User: What surface of the Ead/Ea22-like family protein from Enterobacteriaceae does this minibinder cover?

Target: MNNLIELGKKLDELTFRKTELNNLIADALLAAETGDMVAMAQVAALKKERGDLNDLISDTESLITRLTTVEAEQRRSNHLAELNARIENIQKLPEEVKSDLEKVDNALANLAKAWGKLIAHDNKFVELNVLIPTRIQRRKALERALYHHGLNTAFNIGEYMNPSIISSFADADATGENCRVATDKLNQEIANV

Starting binder: SSASANEYLDEDEFRDLRLQVEKGKQFDYSDDTIIEVVRNGANFAGDDADVVVAIAREILDEL

Folding the sequences together gives this model.
Amino acid sequence: MNNLIELGKKLDELTFRKTELNNLIADALLAAETGDMVAMAQVAALKKERGDLNDLISDTESLITRLTTVEAEQRRSNHLAELNARIENIQKLPEEVKSDLEKVDNALANLAKAWGKLIAHDNKFVELNVLIPTRIQRRKALERALYHHGLNTAFNIGEYMNPSIISSFADADATGENCRVATDKLNQEIANV
Amino acid sequence: SSASANEYLDEDEFRDLRLQVEKGKQFDYSDDTIIEVVRNGANFAGDDADVVVAIAREILDEL
């Protein structure tokens, strides 16, 4: 690149010198026509210099062409390496994604199992006349918990929830309070037996 | 007062709350006990418990 820029400048300089030399030859030819013997010798010397200059111009043009080709080949080689690296990175993704999806599937299966155990207690509460949260209250508590764990976007809950109500599912639980209320009622009944 | 704040709950939420209050009466709970459970449920859901309790008191007045 510096070499190609330098060769371009060199070619410009040589071309400019050729223009100057052509003018000097024309002047010397005119002077030689008037019988100036020094001018005749000078024509020969200047024509030799012009021949040497033409060779230098041709050599410089050949070097520019060769370096342009080398630089184009290097750019092509670099581009191919970049494309191949991108393909290699793309080809790794399917297995990584499949592995992550399998982990998500396992977590969902575990969640379904845990939820089933939670709901199974409902029959015990009904048999003991202990009030439990409504279906919708449970859904809302789950949404707060999903937000608490950063799953709000994945479960389409929204981008915003009032921070004062964000809570883990276990921390929001009211079972102990409801059981205490039912126990207090039964203790009053016992006292009246 | 028995003033309604039902603009807070949608139709399904109100129905579920009414059923909960009715079940409390079936279990022979006092009104104060039913209100305590309603407050606990509202807190569990992340709702404004004072608003939900006010709605539940209105339901109790109708029963």
């Amino acid at each position: 690149m510096n070499n190609l820029i330098e060769l371009g400048k060199k070619l410009d300089e040589l071309t400019f010198r050729k223009t100057e030399l052509n003018n000097l030859i024309a002047d010397a030819l005119l002077a030689a026509e008037t019988g100036d013997m020094v001018a005749m010798a000078q024509v020969a010397a200047l024509k030799k210099e012009r021949g040497d200059l033409n060779d230098l111009i041709s050599d410089t043009e050949s070097l520019i062409t060769r370096l342009t080709t080398v630089e184009a080949e290097q750019r092509r080689s670099n581009h191919l390496a970049e494309l191949n690296a991108r393909i290699e990175n793309i080809q790794k993704l399917p297995e990584e994604v499949k592995s992550d999806l399998e982990k998500v599937d396992n977590a969902l299966a575990n969640l379904a199992k845990a939820w089933g155990k939670l709901i199974a207690h409902d029959n015990k509460f009904v048999e003991l006349n202990v009030l439990i949260p409504t279906r919708i209250q449970r859904r809302k508590a789950l949404e707060r918990a999903l937000y608490h764990h950063g799953l709000n976007t994945a479960f389409n809950i929204g981008e915003y929830m009032n921070p004062s109500i964000i809570s883990s599912f276990a921390d929001a639980d009211a079972t102990g309070e409801n059981c205490r209320v039912a126990t207090d009622k039964l203790n009053q009944e016992i006292a009246n037996v | 007062s028995s003033a309604s704040a039902n603009e807070y709950l949608d139709e399904d939420e109100f129905r579920d709350l009414r059923l909960q209050v009715e079940k409390g009466k079936q279990f022979d709970y006092s009104d104060d006990t039913i209100i305590e459970v309603v407050r606990n449920g509202a807190n569990f859901a992340g709702d404004d418990a004072d608003v939900v309790v006010a709605i539940a008191r209105e339901i109790l007045d109708e029963l």

Reply: It covers the target's loop from Asn129 to Thr134, a helix bearing Arg135 and Lys140, and a stretch from Ala172 to Lys185, mainly using its second and third helices. The binder has 63 residues, so higher numbers belong to the target. All structures, and all verdicts on whether binding rises, falls or holds, come from computation rather than measurement.

User: What happens with Glu13 to Thr and Tyr29 to Trp?

Reply: This mutant scores far below the start. Glu13 forms a salt bridge with Lys140, and Tyr29 hydrogen-bonds to the Asn129 backbone. Threonine lacks the charge and tryptophan the hydroxyl, but the mutant cannot be placed reliably, so the cause stays uncertain.

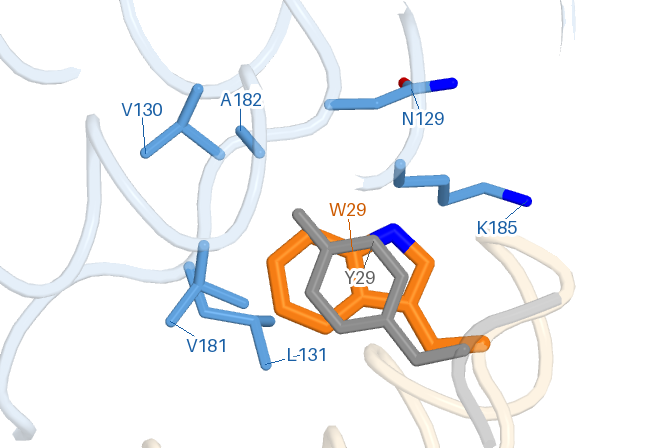
Tyr29 to Trp near Asn129, Leu131 and Lys185, with the old side chain gray, the new one orange and target residues blue. Each close-up shows one of several predicted models, with close polar atoms joined by dashes; the discussion ignores those that don't recur across predictions.

User: And Phe27 to Leu, in helix 2?

Reply: It is expected to reduce affinity. Both side chains meet Asn129 and Leu131, but leucine probably covers them less fully.

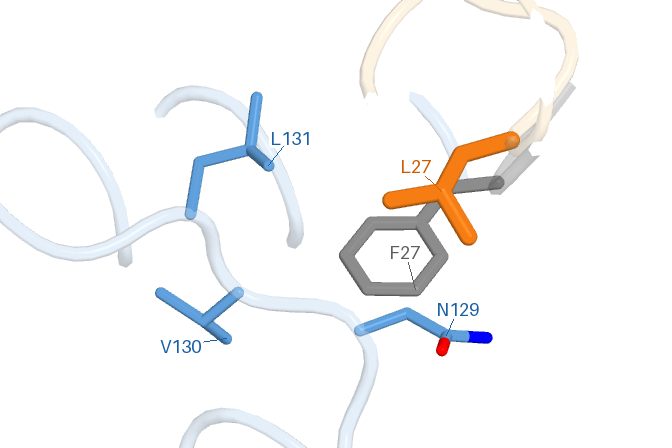
Phe27 to Leu beside Asn129, Val130 and Leu131.

User: What about Glu13 to Ile with Asn40 to Arg?

Reply: The pair is inferior by the score. It removes the Lys140 salt bridge partner and replaces helix 3's Asn40, which hydrogen-bonds to Asn178. No dependable structure emerges to show the new contacts.

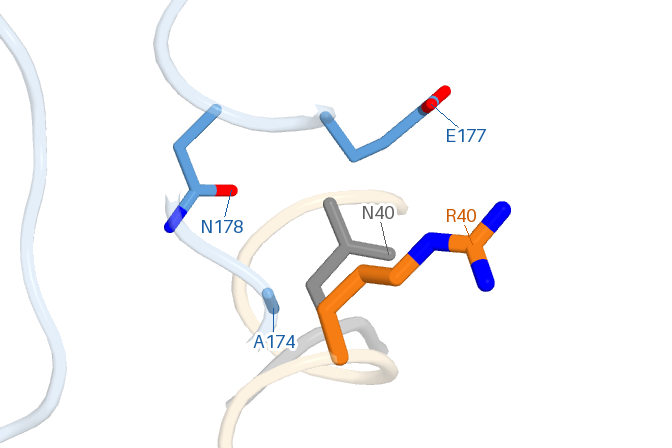
Asn40 to Arg near Ala174, Glu177 and Asn178.

User: Suppose helix 2 takes Asp12 to Glu, Asp16 to Glu, Lys23 to Gln and Phe27 to Trp?

Reply: That scores above the start and becomes the working design. The longer Glu12 reaches Arg135, while Glu16 keeps its Arg135 salt bridge and adds a hydrogen bond to the Ile136 backbone. Gln23 touches Leu131 as lysine does. Trp27 extends the ring's coverage to Val126 and Val130 and hydrogen-bonds to Asn129. No single swap can take the credit.

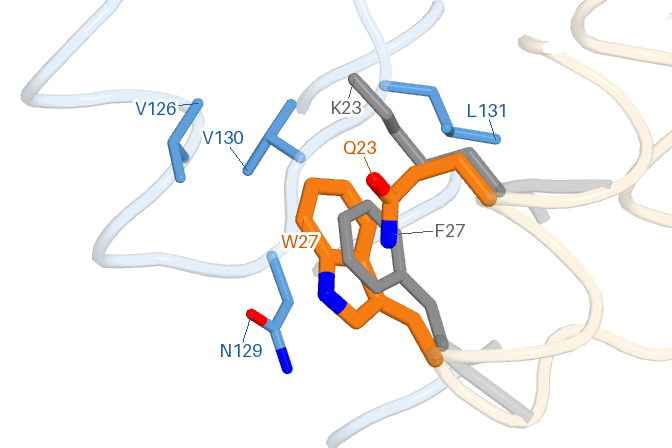
Phe27 to Trp and Lys23 to Gln beside Val126, Asn129, Val130 and Leu131.

User: How do Glu12 to Arg, Gly41 to Leu, Ala42 to Gly and Asp47 to Glu fare?

Reply: Together they score below the working design. Arg12 turns attraction to Arg135 into likely repulsion, and Gly42, still marginal to the interface, may loosen helix 3. Leu41 reaches Ile132 and Pro133, and Glu47 preserves the Lys140 salt bridge.

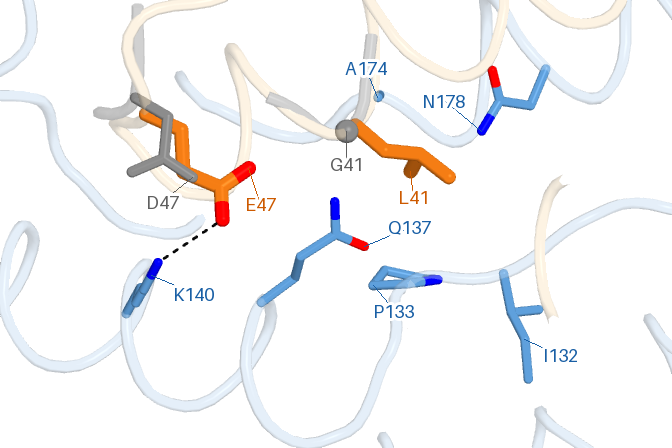
Gly41 to Leu and Asp47 to Glu near Ile132, Pro133 and Lys140.

User: What does Gln20 to Leu do in helix 2?

Reply: It is expected to enhance affinity, and joins the working design. Glutamine's hydrogen bond to the Ile132 backbone goes, but leucine rests against Leu131 as well as Thr134, and Tyr29 gains a bond to the Leu131 backbone. Nonpolar contact seems worth more here than the lost bond.

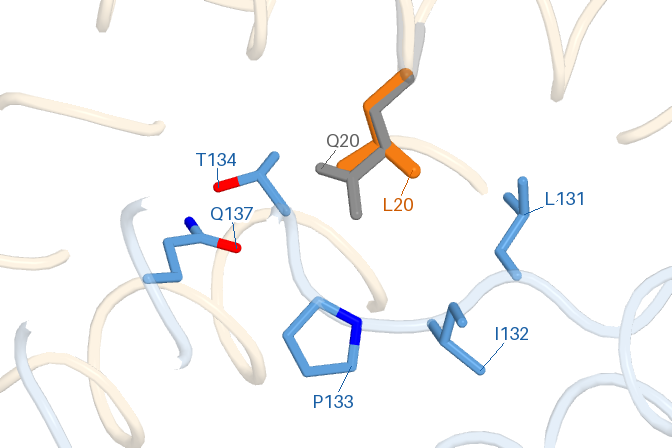
Gln20 to Leu beside Leu131, Ile132 and Thr134.

User: And Gly41 to Leu by itself?

Reply: By the score, it is inferior. Glycine only grazes Gln137, whereas leucine meets Pro133, but Tyr29 loses its bond to Leu131 and other contacts shift. The added bulk may disturb how the binder sits.

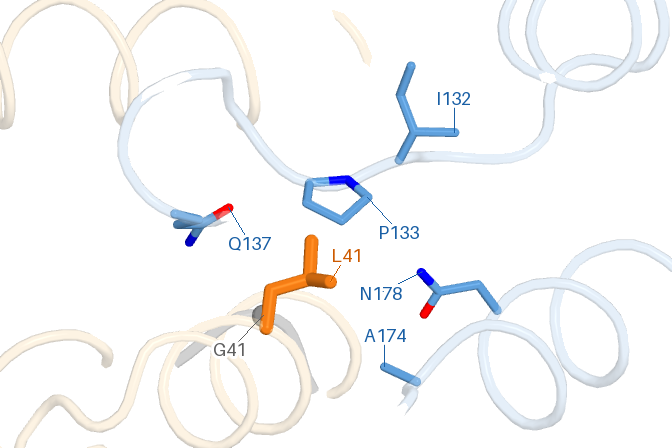
Gly41 to Leu near Pro133 and Gln137.

User: What comes of Glu13 to Lys and Phe44 to Trp?

Reply: Expect a large reduction in affinity. Lys13 faces Lys140 with a like charge, a plausible cause. In helix 3, Trp44 occupies much of phenylalanine's pocket around Pro133 and Ala141 and bonds to the Phe169 backbone, so its own effect is unclear.

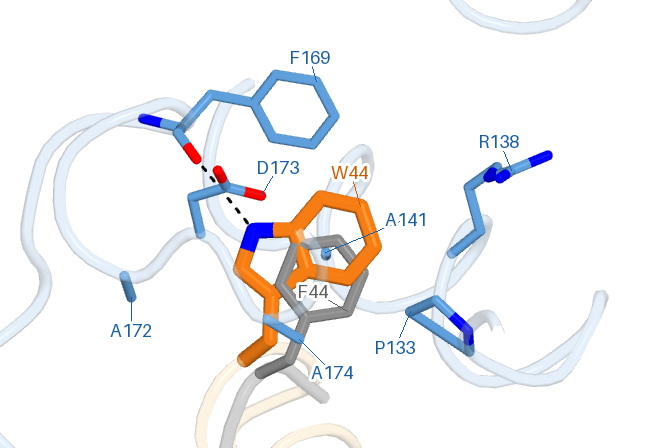
Phe44 to Trp among Pro133, Ala141, Phe169 and Ala172.

User: How about Glu16 to Asp with Gln23 to Glu?

Reply: The mutant scores below the working design. Asp16 still pairs with Arg135 but loses Ile136, including the backbone bond, while Glu23 stays against Leu131. This suggests length matters at position 16, though the new charge at 23 may contribute.

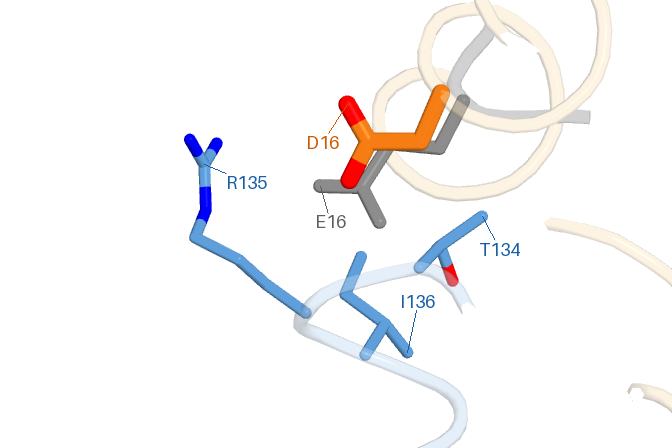
Glu16 to Asp beside Thr134, Arg135 and Ile136.

User: What if Trp27 goes to Met?

Reply: Affinity is expected to fall. Methionine retains Asn129 and Leu131 but gives up Val126, Val130 and the hydrogen bonds to Asn129 and Lys185. The broad indole ring apparently suits this loop better than a flexible chain.

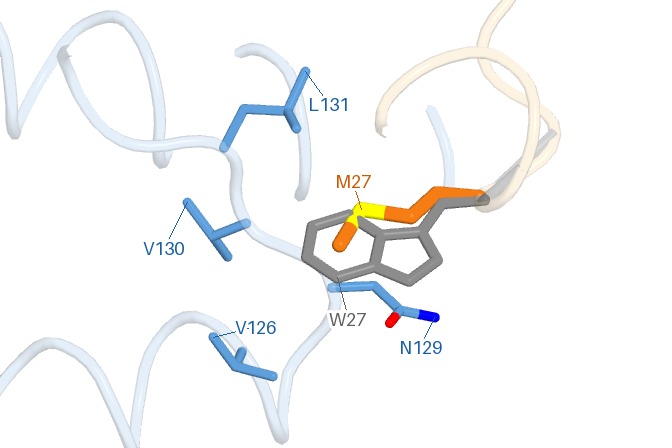
Trp27 to Met beside Val126, Asn129, Val130 and Leu131.

User: Take Glu12 to Asp, Leu20 to Met, Trp27 to Phe and Phe44 to Leu together.

Reply: The combination is inferior by the score. Asp12 falls short of Arg135, Met20 misses Leu131, Phe27 covers less of the loop, and Leu44 touches less of its pocket. Any of these could contribute.

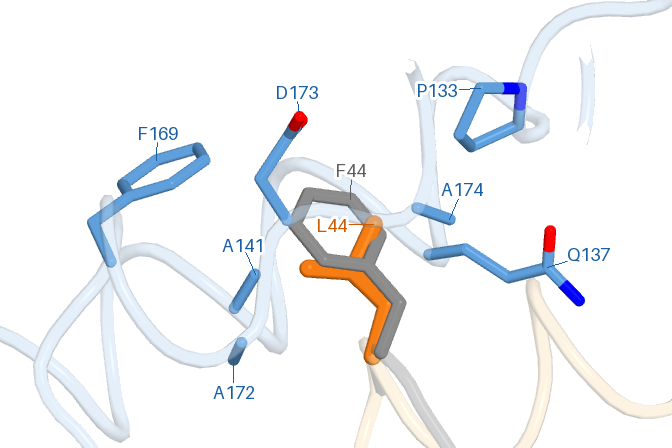
Phe44 to Leu among Pro133, Ala141 and Ala172.

User: And Glu13 to Gln with Trp27 to Val?

Reply: This one scores far below the working design. Gln13 keeps Ile136 but cannot form the Lys140 salt bridge, and little Val27 reaches only Asn129. Two anchors probably weaken at once.

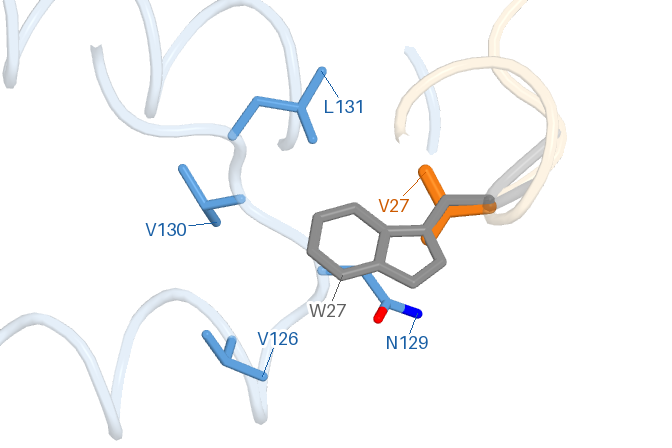
Trp27 to Val near Val126, Asn129, Val130 and Leu131.

User: What about Thr33 to Ala and Phe44 to Leu, both in helix 3?

Reply: The pair is superior by the score, and both swaps enter the working design. Ala33, like threonine, just brushes Val181, but Tyr29 and Val37 now reach that residue. Leu44 drops several contacts, including Arg138 and Phe169, while keeping Pro133, Ala141 and Ala172 and adding Ala174. The helix may settle closer, though neither swap is isolated.

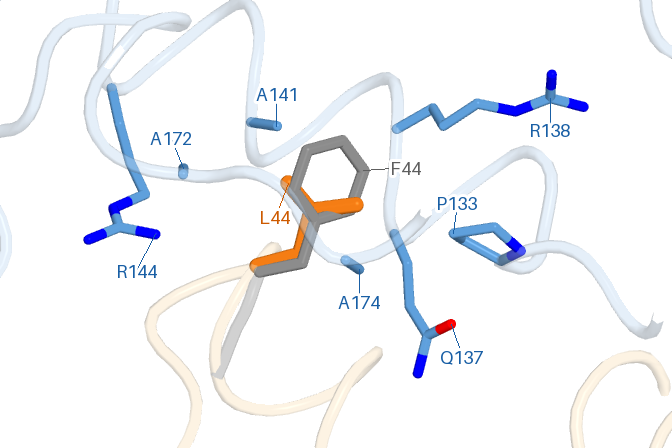
Phe44 to Leu among Pro133, Ala141, Ala172 and Ala174.

User: How do Ala42 to Tyr and Leu44 to Val compare?

Reply: They are expected to reduce affinity sharply. The shorter Val44 loses Pro133 and Ala141. Tyr42 reaches Ile136 as Glu13 and Glu16 lose interactions with it, so an underfilled pocket and crowding are both possible.

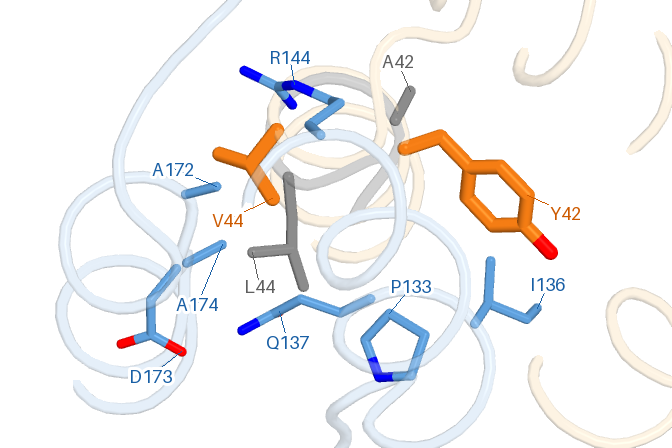
Leu44 to Val and Ala42 to Tyr near Pro133, Ile136 and Ala172.

User: What follows from Glu36 to Ala and Asp47 to Leu?

Reply: The mutant scores below the working design. Ala36 in helix 3 loses most of its contact with Val181, and Leu47, in the following loop, cannot pair with Lys140. Either loss could matter.

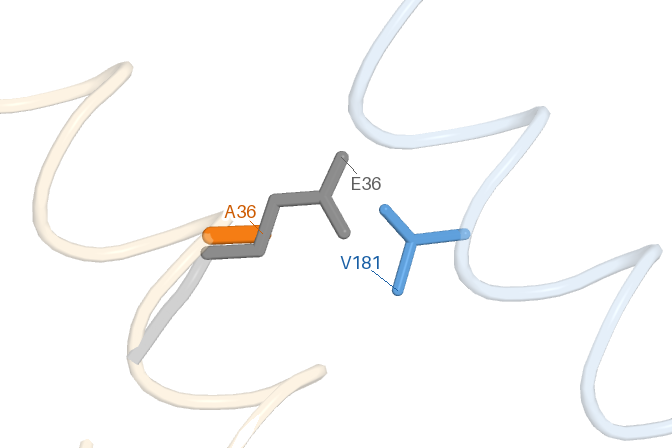
Glu36 to Ala beside Val181.

User: And Gly24 to Ile with Gly41 to Asn?

Reply: By the score, that is far inferior. Ile24 gains contact with Leu131, and Asn41 hydrogen-bonds to Ile132, Gln137 and Asn178, yet Glu16 and Gln23 lose contacts. Side chains at these glycine positions may push the binder out of register.

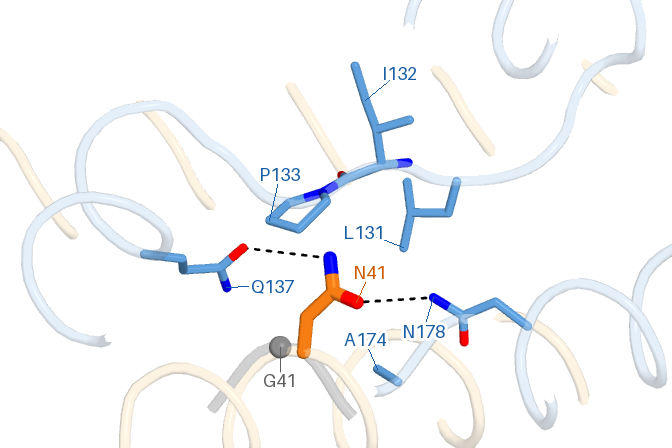
Gly41 to Asn near Ile132, Gln137 and Asn178.

User: What about Leu20 to Ile, Trp27 to Asp, Ala33 to Val and Val37 to Leu?

Reply: A steep drop in affinity is expected. Leu20, Trp27 and Val37 all touch Leu131, so its surroundings change together, with a small charged group replacing the large ring. The predicted arrangement is too uncertain to explain more.

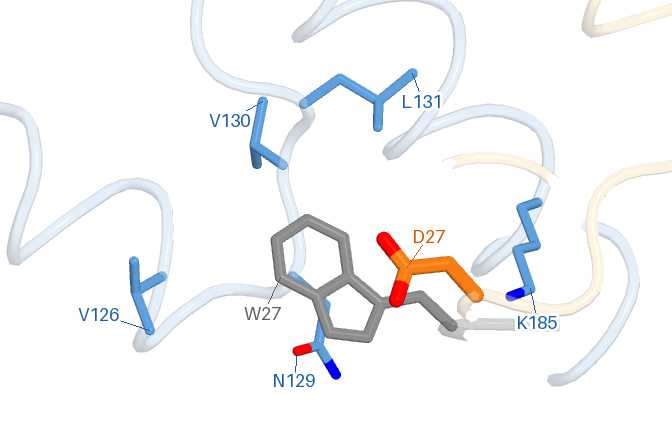
Trp27 to Asp near Val126, Asn129, Leu131 and Lys185.

User: And Tyr29 to Phe with Glu36 to Tyr?

Reply: These score below the working design. Phe29 still lies against Leu131, Val181 and Lys185 but lacks the hydroxyl that bonds to the Asn129 and Leu131 backbones. Tyr36 keeps Val181 and adds a bond to Glu177, which may not compensate.

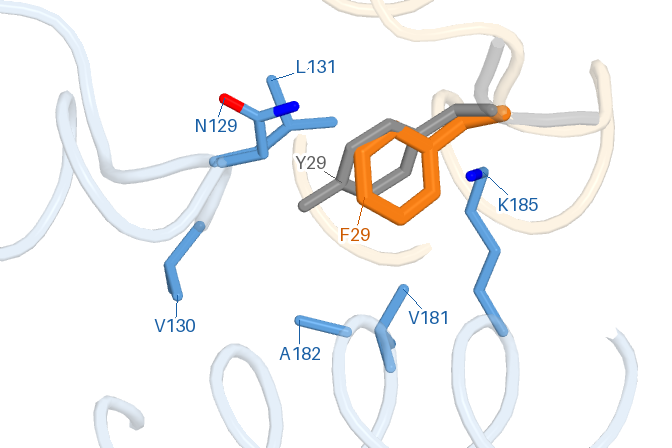
Tyr29 to Phe beside Asn129, Leu131, Val181 and Lys185.

User: Which design comes out best?

Reply: The one carrying Glu12, Glu16, Leu20, Gln23, Trp27, Ala33 and Leu44. It scores far above the start, with a confidently predicted interface.

Final binder: SSASANEYLDEEEFRELRLLVEQGKQWDYSDDAIIEVVRNGANLAGDDADVVVAIAREILDEL

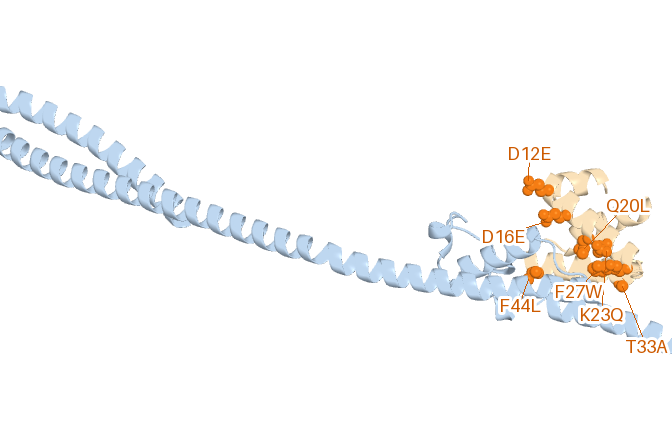
The final complex, with the target pale blue, the binder pale orange and side chains that differ from the start as orange spheres.

User: So what does this target want from a binder?

Reply: The predictions favor nonpolar cover around the target's Leu131, from the binder's Leu20, Trp27, Tyr29 and Val37, with tryptophan and tyrosine also hydrogen-bonding to the loop. They favor acids toward Arg135 and Lys140: glutamate at 12, 13 and 16, and aspartate at 47. Leucine at 44, alongside Ala33, suits the pocket between Pro133, Ala141 and Ala172, while Asn40 bonds to Asn178.

They disfavor smaller residues at 27 and bulk at Gly41. On evidence from combined swaps only, they also argue against positive charge at 12 or 13, neutralizing Glu13, enlarging Gly24, shrinking 44 to valine and removing Tyr29's hydroxyl. Extra contacts alone do not ensure stronger predicted binding.